Side-chain replacements in a minibinder against a Yersiniaceae acetyltransferase

The target was a GNAT family N-acetyltransferase from Yersiniaceae.

Target sequence: MSEPCFIETRPDDPRVATLMAALSRECRARYGLASGDRNPVPLSRFQVPEGGFILQLLDGEPVAMGAYTRYDQDTAELDYVWTRADQRRQGLALRMVAELERRAREEGYKQAIITTGCRQPEAISLCLSLGYTPLFDVHADPARYAEPPYDGHLSFVKWLVALTAVRRRVLKAS

Starting binder sequence: MRRKKYDEEEFQAFAEELYERVQKYREAQAKRGNASFADNSPYELTPEELYRIARKPMERNAERGFRSSFF

This is the structural model for those sequences.
Amino acid sequence: MSEPCFIETRPDDPRVATLMAALSRECRARYGLASGDRNPVPLSRFQVPEGGFILQLLDGEPVAMGAYTRYDQDTAELDYVWTRADQRRQGLALRMVAELERRAREEGYKQAIITTGCRQPEAISLCLSLGYTPLFDVHADPARYAEPPYDGHLSFVKWLVALTAVRRRVLKAS
Amino acid sequence: MRRKKYDEEEFQAFAEELYERVQKYREAQAKRGNASFADNSPYELTPEELYRIARKPMERNAERGFRSSFF
């Protein structure tokens, strides 16, 4: 069985631009490109030395992407995880996030953070299935997610390293 | 044009509630046998670390454009 292969690239790769255009079209379809203030992390930060940009190629064709960069001293921000629609339901996003986590851990990051739109149930389910901890109440009325402080965005955090020496809260002191 | 998110007191109250929910969530996942949350799982956040990690996305969300990740 043929498997997509991971390649490292730069944000200015023409293949990245192709997938970013597809991502933008899907965002427009889902969110309607409502105007509002924007302050994106510059795409140029998703490369060495702070991060990386990864493609998945199937028979030489780019079918998925994902990236990470520095969020803070110990935290990587994962972003731009996208699988071309005709290639979904095959575990590509799950493998991409795992690869980004591995690369971020090798760079010394201790946590990963992901932020996704509140109207993206598949992305939310993926983060939960990958062992991310939601930074929101998963049982709250979904209408709340459109309001401050979320403004339509839900964040998730995951540890990238095992801390075998860390004492658990209930062990000795409580 | 930007919306203001929270003043500091409102964010502090939000963060304290969030910390309790995060702890409950992680405990519930461990009880369900989710290996990502077992006792040998990664270091748990302190309240101060969670506050720091959660604050930046909340400040950025008011200024952020819409994003999408699909899989």
């Amino acid at each position: 069985m043929s498997e997509p292969c991971f390649i490292e690239t730069r944000p200015d790769d023409p293949r990245v631009a192709t997938l970013m255009a597809a991502l933008s079209r899907e965002c427009r379809a889902r969110y309607g490109l409502a105007s509002g203030d924007r302050n994106p992390v510059p795409l140029s930060r998703f490369q060495v030395p702070e991060g990386g940009f990864i493609l998945q190629l199937l028979d030489g064709e780019p079918v998925a992407m994902g990236a990470y960069t520095r969020y803070d001293q110990d935290t990587a921000e994962l972003d731009y995880v996208w699988t071309r629609a005709d290639q979904r339901r095959q575990g590509l996003a799950l493998r991409m996030v795992a690869e980004l986590e591995r690369r971020a851990r090798e760079e010394g990051y201790k946590q990963a953070i992901i932020t996704t739109g509140c109207r993206q149930p598949e992305a939310i389910s993926l983060c939960l299935s990958l062992g991310y901890t939601p930074l929101f109440d998963v049982h709250a009325d979904p209408a709340r997610y459109a309001e401050p402080p979320y403004d339509g965005h839900l964040s998730f955090v995951k540890w990238l390293v095992a801390l075998t020496a860390v004492r658990r809260r209930v062990l000795k002191a409580s | 044009m930007r919306r203001k998110k929270y003043d500091e007191e409102e964010f502090q109250a939000f963060a304290e509630e969030l910390y309790e929910r995060v702890q409950k969530y992680r405990e519930a996942q461990a009880k369900r046998g989710n290996a990502s949350f077992a006792d040998n799982s990664p270091y748990e956040l302190t309240p101060e670390e969670l506050y720091r990690i959660a604050r930046k996305p909340m400040e950025r969300n008011a200024e952020r454009g819409f994003r999408s990740s699909f899989f």

All structures and outcomes here come from prediction; no affinity was measured.

1. The first mutant, V22->T, S36->I, F37->T and R67->V, was computed to be strongly unfavorable, and the starting binder remained the working design. Binder V22 had rested against target T133 and binder F37 against target G131, while the other two residues made only glancing contact. The mutant could not be placed reliably on the target, so the responsible replacement was unclear.

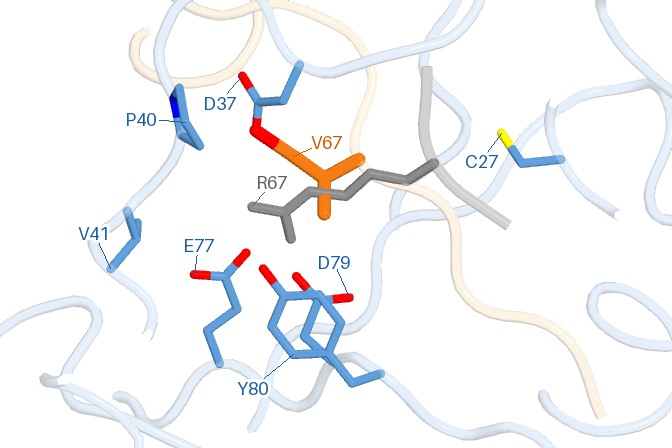
R67->V near target D37, P40, V41 and E77, with the old side chain gray, the new one orange and target residues blue. Dashes in these pictures mark polar contacts in a single prediction; the text counts only contacts that most of the models share.

2. P57->E with R64->N was computed to be strongly favorable and became the working design. In the binder's second helix, E57 kept the proline's contact with target Y71 and added hydrogen bonds to target Y71 and T115, which a proline side chain cannot form. Binder N64 settled against target P40, whereas the arginine had only brushed target R38 and N39. Better polar pairing and a more regular helix may have helped, but neither replacement was tested alone.

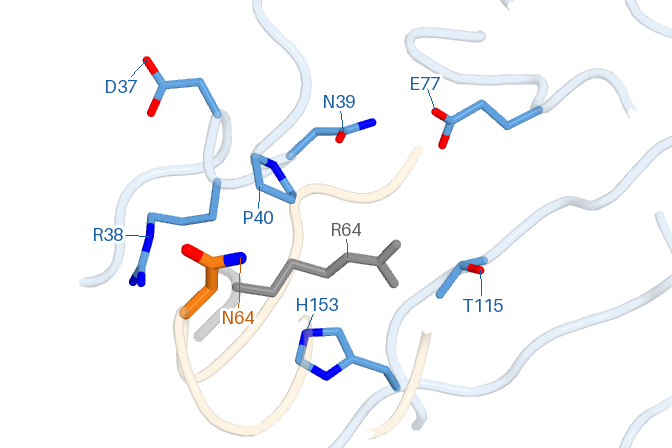
R64->N beside target R38, N39 and P40.

3. R26->E, R60->H, N61->D and F66->Q together were computed to be strongly unfavorable. No dependable complex emerged. In the working design, binder R26 hydrogen-bonded to target T133, binder R60 formed a salt bridge with target E77, and binder N61 hydrogen-bonded to target H153 and the backbone of P149 and Y150. Histidine is shorter than arginine and usually uncharged, and aspartate lacks asparagine's hydrogen-bond donor, so several polar links may have failed at once.

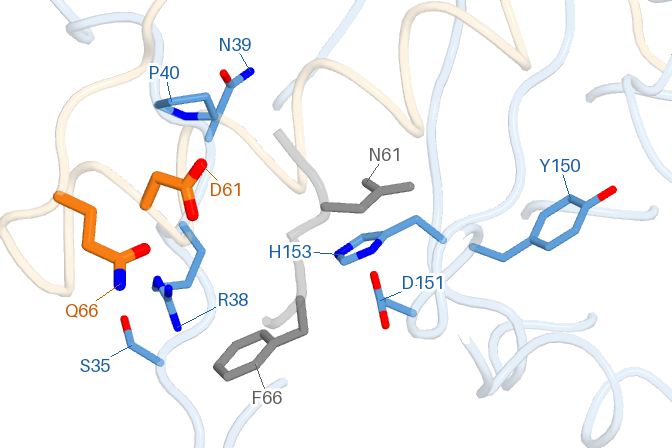
F66->Q and N61->D near target R38, Y150, D151 and H153, with the mutant laid onto the earlier design's pose.

4. The pair R2->E and E63->A was computed to be neutral and was not kept. Neither binder position held a steady contact before or after, which probably explained the tolerance of altered charge. Binder N64 lost its contact with target P40 at no evident cost, suggesting that this contact mattered little.

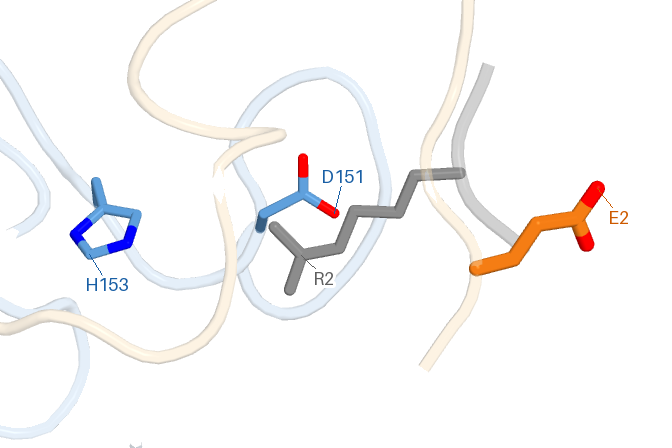
R2->E, shown with target D151 and H153.

5. N40->P and F66->P likewise made no appreciable computed difference, and the working design stood. Binder N40 had only grazed target W159. At binder position 66, both phenylalanine and proline skimmed target R38 and H153. These loop positions seemed to have little to lose in this design.

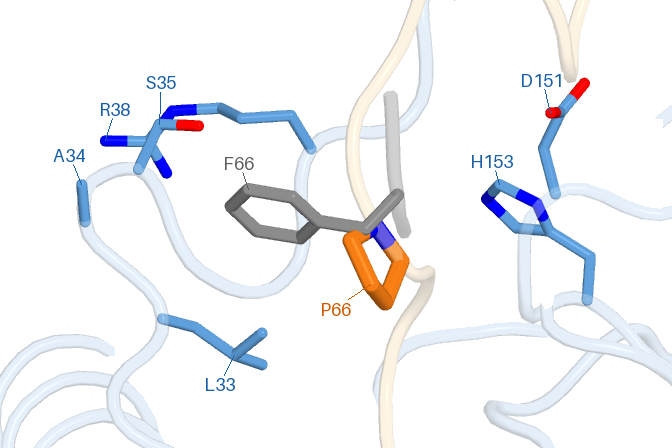
F66->P near target L33, R38 and H153.

6. The mutant F14->M, S36->Y, K56->F and F70->S was computed to be unfavorable. Binder M14 retained target P149 but lost the phenylalanine's contact with target Y150. Binder F56 still lay against target Y71 but could not supply the lysine's hydrogen bond to its backbone, and binder S70, like the phenylalanine, made only slight contact. New packing of binder Y36 against target L130, G131 and K158 apparently did not compensate.

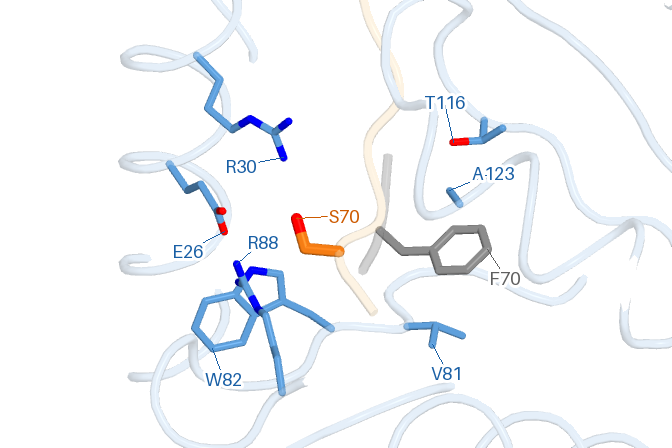
F70->S near target V81 and W82.

7. For Y25->D, L45->I, E57->A and F70->L, the computed effect was strongly unfavorable. Binder Y25 had covered target T133, P134 and V138, a patch the small, charged aspartate hardly reached. Alanine at binder position 57 gave up the hydrogen bond to target T115. Binder I45 met target W159 and binder L70 met the target helix from L23 to Y31, but the pose shifted and binder F14 left target P149 and Y150. Losing the tyrosine or glutamate may have loosened the original arrangement.

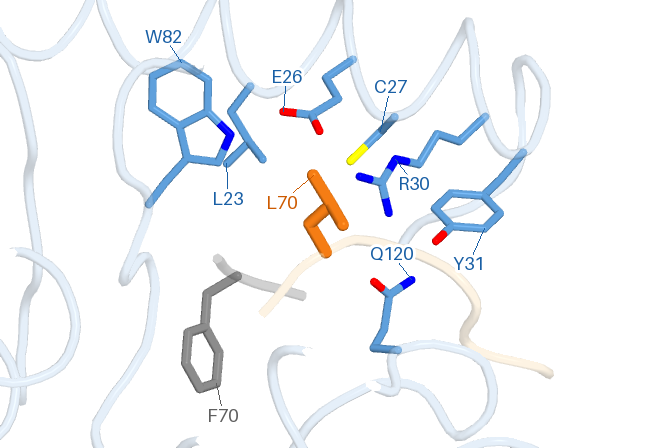
F70->L beside target L23, E26, C27, R30 and Y31.

8. D39->I with S41->A was computed to be about neutral and was set aside. Binder position 39 stayed clear of the target, and position 41 merely brushed target L163 with either side chain. Elsewhere, binder F70 gained contact with target V97, and binder F71 with target L23 and C27, without a net benefit.

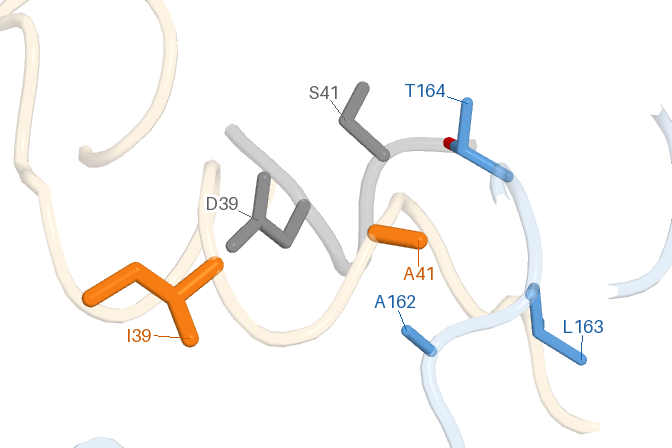
S41->A and D39->I near target A162, L163 and T164, with the old binder laid onto the new pose.

9. Combining R26->Y, S36->E, N40->D and F66->M was computed to be unfavorable. Binder Y26 stayed against target T133 but lost the arginine's hydrogen bond, and binder F37 came away from target G131. Binder D40 gained a salt bridge to target R167, and binder M66 reached target Y31. A weaker hold around target G131 and T133 may have outweighed these gains.

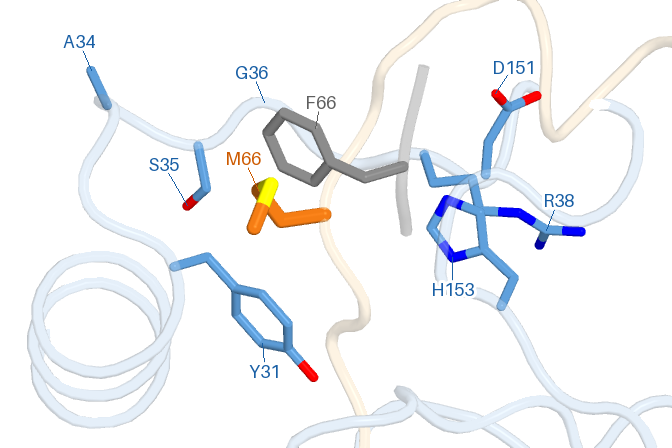
F66->M near target Y31, S35 and R38.

10. R2->K, F37->H, I53->W and N64->E gave a mutant computed to be strongly unfavorable. Binder W53 spread across target Y71, T75, Q111, I113, L135 and V157, far more surface than isoleucine had engaged. However, binder H37 lost target G131, binder E64 lost target P40, and binder V22 and Y25 lost their packing against target T133. Binder position 2 remained free. The bulky indole may have wedged the first helix away, although the other replacements could also have been responsible.

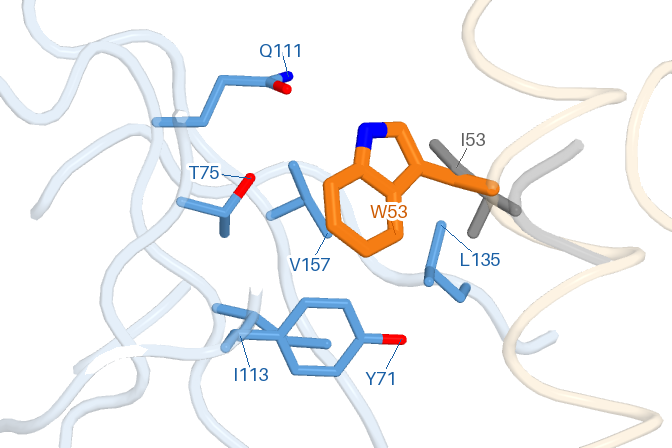
I53->W among target Y71, Q111, I113 and V157, with the old binder laid onto the new pose.

11. The set Y43->H, L45->K, E57->K and R67->Y was also computed to be strongly unfavorable. Binder H43 largely lost the tyrosine's contact with target W159, and binder K45 found no partner. Binder K57 still hydrogen-bonded to target Y71 and T115, but with reversed charge and close to binder R60. Binder Y67 moved toward target C27 and Y31, giving up the arginine's salt bridge to target E77. The contacts singled out no one cause.

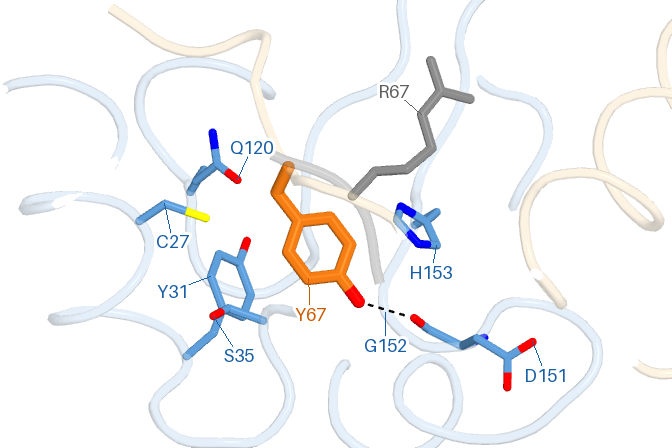
R67->Y near target C27, Y31, S35 and H153.

12. With N40->I, R60->H, F66->W and R67->N, the outcome was computed to be strongly unfavorable. The binder's placement became too uncertain to describe new contacts. Both binder arginines had formed salt bridges with target E77, and neither substitute offered the same reach or charge. R60->H had also appeared in mutant 3, which made it a suspect without isolating it.

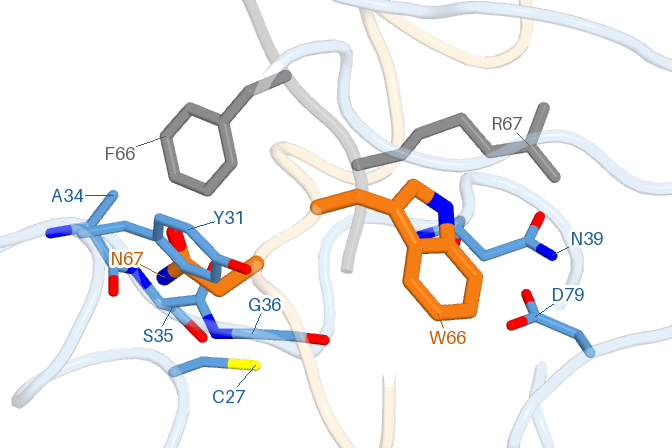
F66->W and R67->N near target Y31, S35, N39 and D79, with the mutant laid onto the earlier design's pose.

13. Y43->R, L45->F, E49->F and R67->F were together computed to be favorable, and this mutant became the working design. Binder F45 lay against target V157, K158 and W159, and binder F49 against target T75, Q111 and V157, where leucine and glutamate had made only slight contact. Binder F67 exchanged the arginine's polar links for packing against target L23, C27 and the D37 to N39 loop. Binder R43 mostly withdrew from target W159, and binder R26 lost its hydrogen bond to target T133. Burial of the new rings plausibly outweighed these losses.

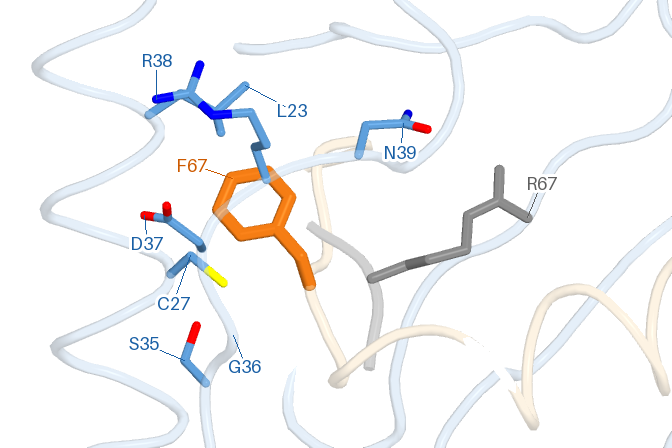
R67->F beside target L23, C27, D37, R38 and N39.

14. N40->P with F45->L was computed to leave matters essentially unchanged and was not adopted. Binder position 40 made no steady contact either way. Binder L45 kept target W159 but not V157 or K158, while binder V22 and R26 gained contact with that tryptophan. The ring at position 45 therefore seemed dispensable, pointing to the other replacements in mutant 13 for its gain.

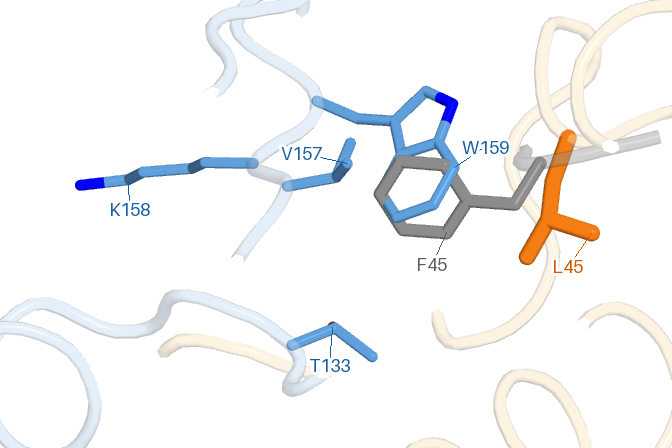
F45->L beside target V157, K158 and W159.

15. The double replacement Y19->L and F70->R was computed to be unfavorable. Binder position 19 did not engage the target in either form. In the working design, binder F70 now sat in a largely nonpolar pocket of target L78, V81, V97, I114, A123 and C127, with its backbone hydrogen-bonded to target T116 and Q120. Arginine lay against only target L23 and C27, and binder F66 and F67 also lost contacts. The cost of burying a charge probably kept it out of the pocket.

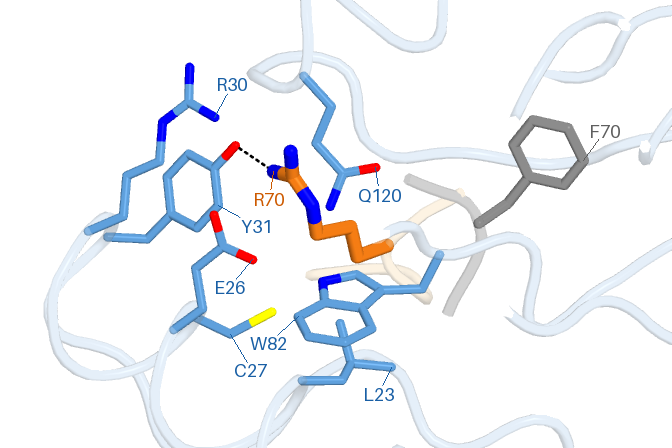
F70->R near target L23, C27 and Q120.

16. E17->D, N61->I, F66->Y and F71->H were computed to be strongly unfavorable as a group. The shorter binder D17 no longer hydrogen-bonded to target Y150, and binder I61 lost the asparagine's hydrogen bonds to target P149, Y150 and H153. Binder Y66 bonded to target D79 but lost the backbone link to target G36. Binder H71 left target L23 and C27, and its backbone paired with target T83 in place of V81. Disruption of both the polar network and the tail probably contributed.

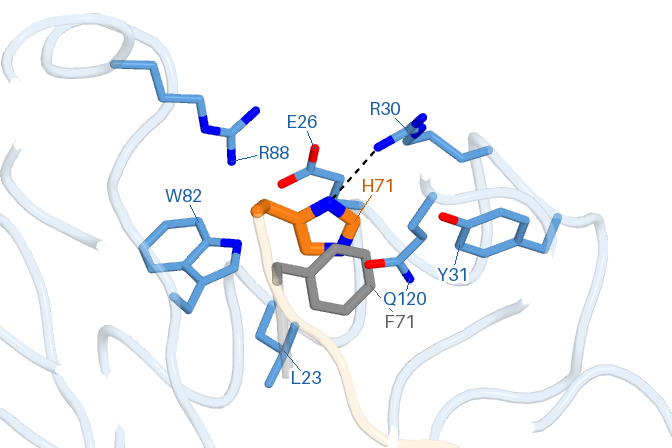
F71->H near target L23, E26, R30 and W82.

17. The mutant F14->L, E44->K, L50->F and K56->L was computed to be strongly unfavorable. Binder L14 lost the ring's contacts with target P149 and Y150, and binder E17 lost its hydrogen bond to that tyrosine. Binder L56 touched target Y71 but could not hydrogen-bond to its backbone. Contacts at binder positions 44 and 50 changed little. Mutant 6 had also replaced F14 and K56, suggesting that at least one of them mattered.

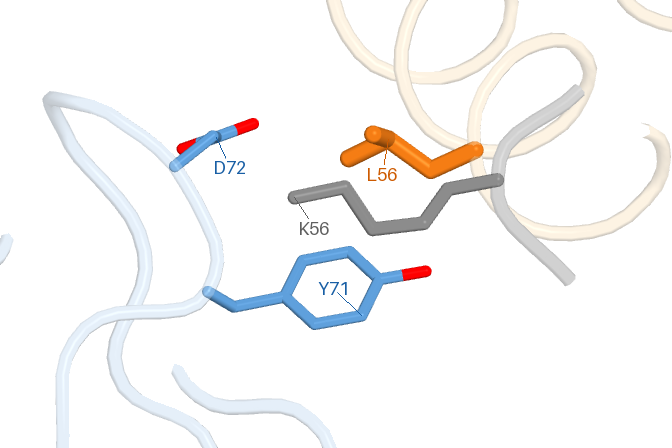
K56->L beside target Y71 and D72.

18. D39->I with F67->R was computed to be unfavorable. Binder I39 only grazed target L163. The restored binder R67 lay against target T115 and H153, abandoning the phenylalanine's site by target L23 and C27, and binder F66 lost its backbone hydrogen bond to target G36. Because D39->I had been tolerated in mutant 8, the loss most likely reflected removal of F67.

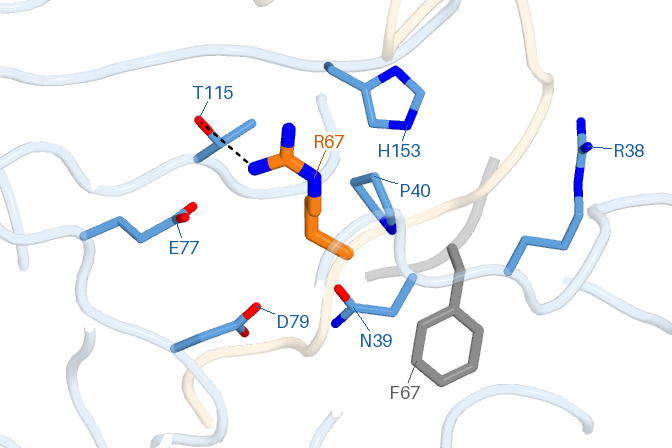
F67->R near target R38, N39, T115 and H153.

The best design overall was mutant 13, which carried Y43->R, L45->F, E49->F, P57->E, R64->N and R67->F. It was computed to be strongly favorable relative to the start, and its interface was predicted with confidence.

Final binder sequence: MRRKKYDEEEFQAFAEELYERVQKYREAQAKRGNASFADNSPREFTPEFLYRIARKEMERNAENGFFSSFF

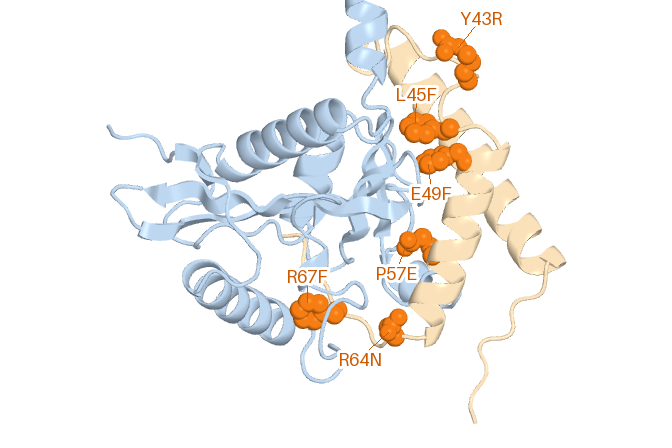
The whole final complex, with the target pale blue, the binder pale orange and side chains that differ from the start as orange spheres.

The predictions favored a binder with a phenylalanine-rich tail: F67 against target L23 and C27, F70 in the nonpolar pocket around target V81, V97 and I114, and F71 beside target W82. They also favored nonpolar cover near target V157 and W159, with binder F49 and either phenylalanine or leucine at position 45. In the first helix, the preferred designs kept binder F14 against target P149 and Y150, and binder V22 and Y25 against target T133.

In the second helix, the predictions favored polar partners: binder K56 and E57 for target Y71, binder R60 for target E77, and binder N61 for the target loop from P149 to H153. Binder positions 2, 39, 40, 41 and 63 appeared tolerant. The clearest changes to avoid were arginine at binder position 70 and a return to arginine at 67. Tryptophan at 53, histidine at 60 and loss of the hydrogen-bonding side chains at 56, 57 or 61 also accompanied poorer predictions, though only in combination with other replacements.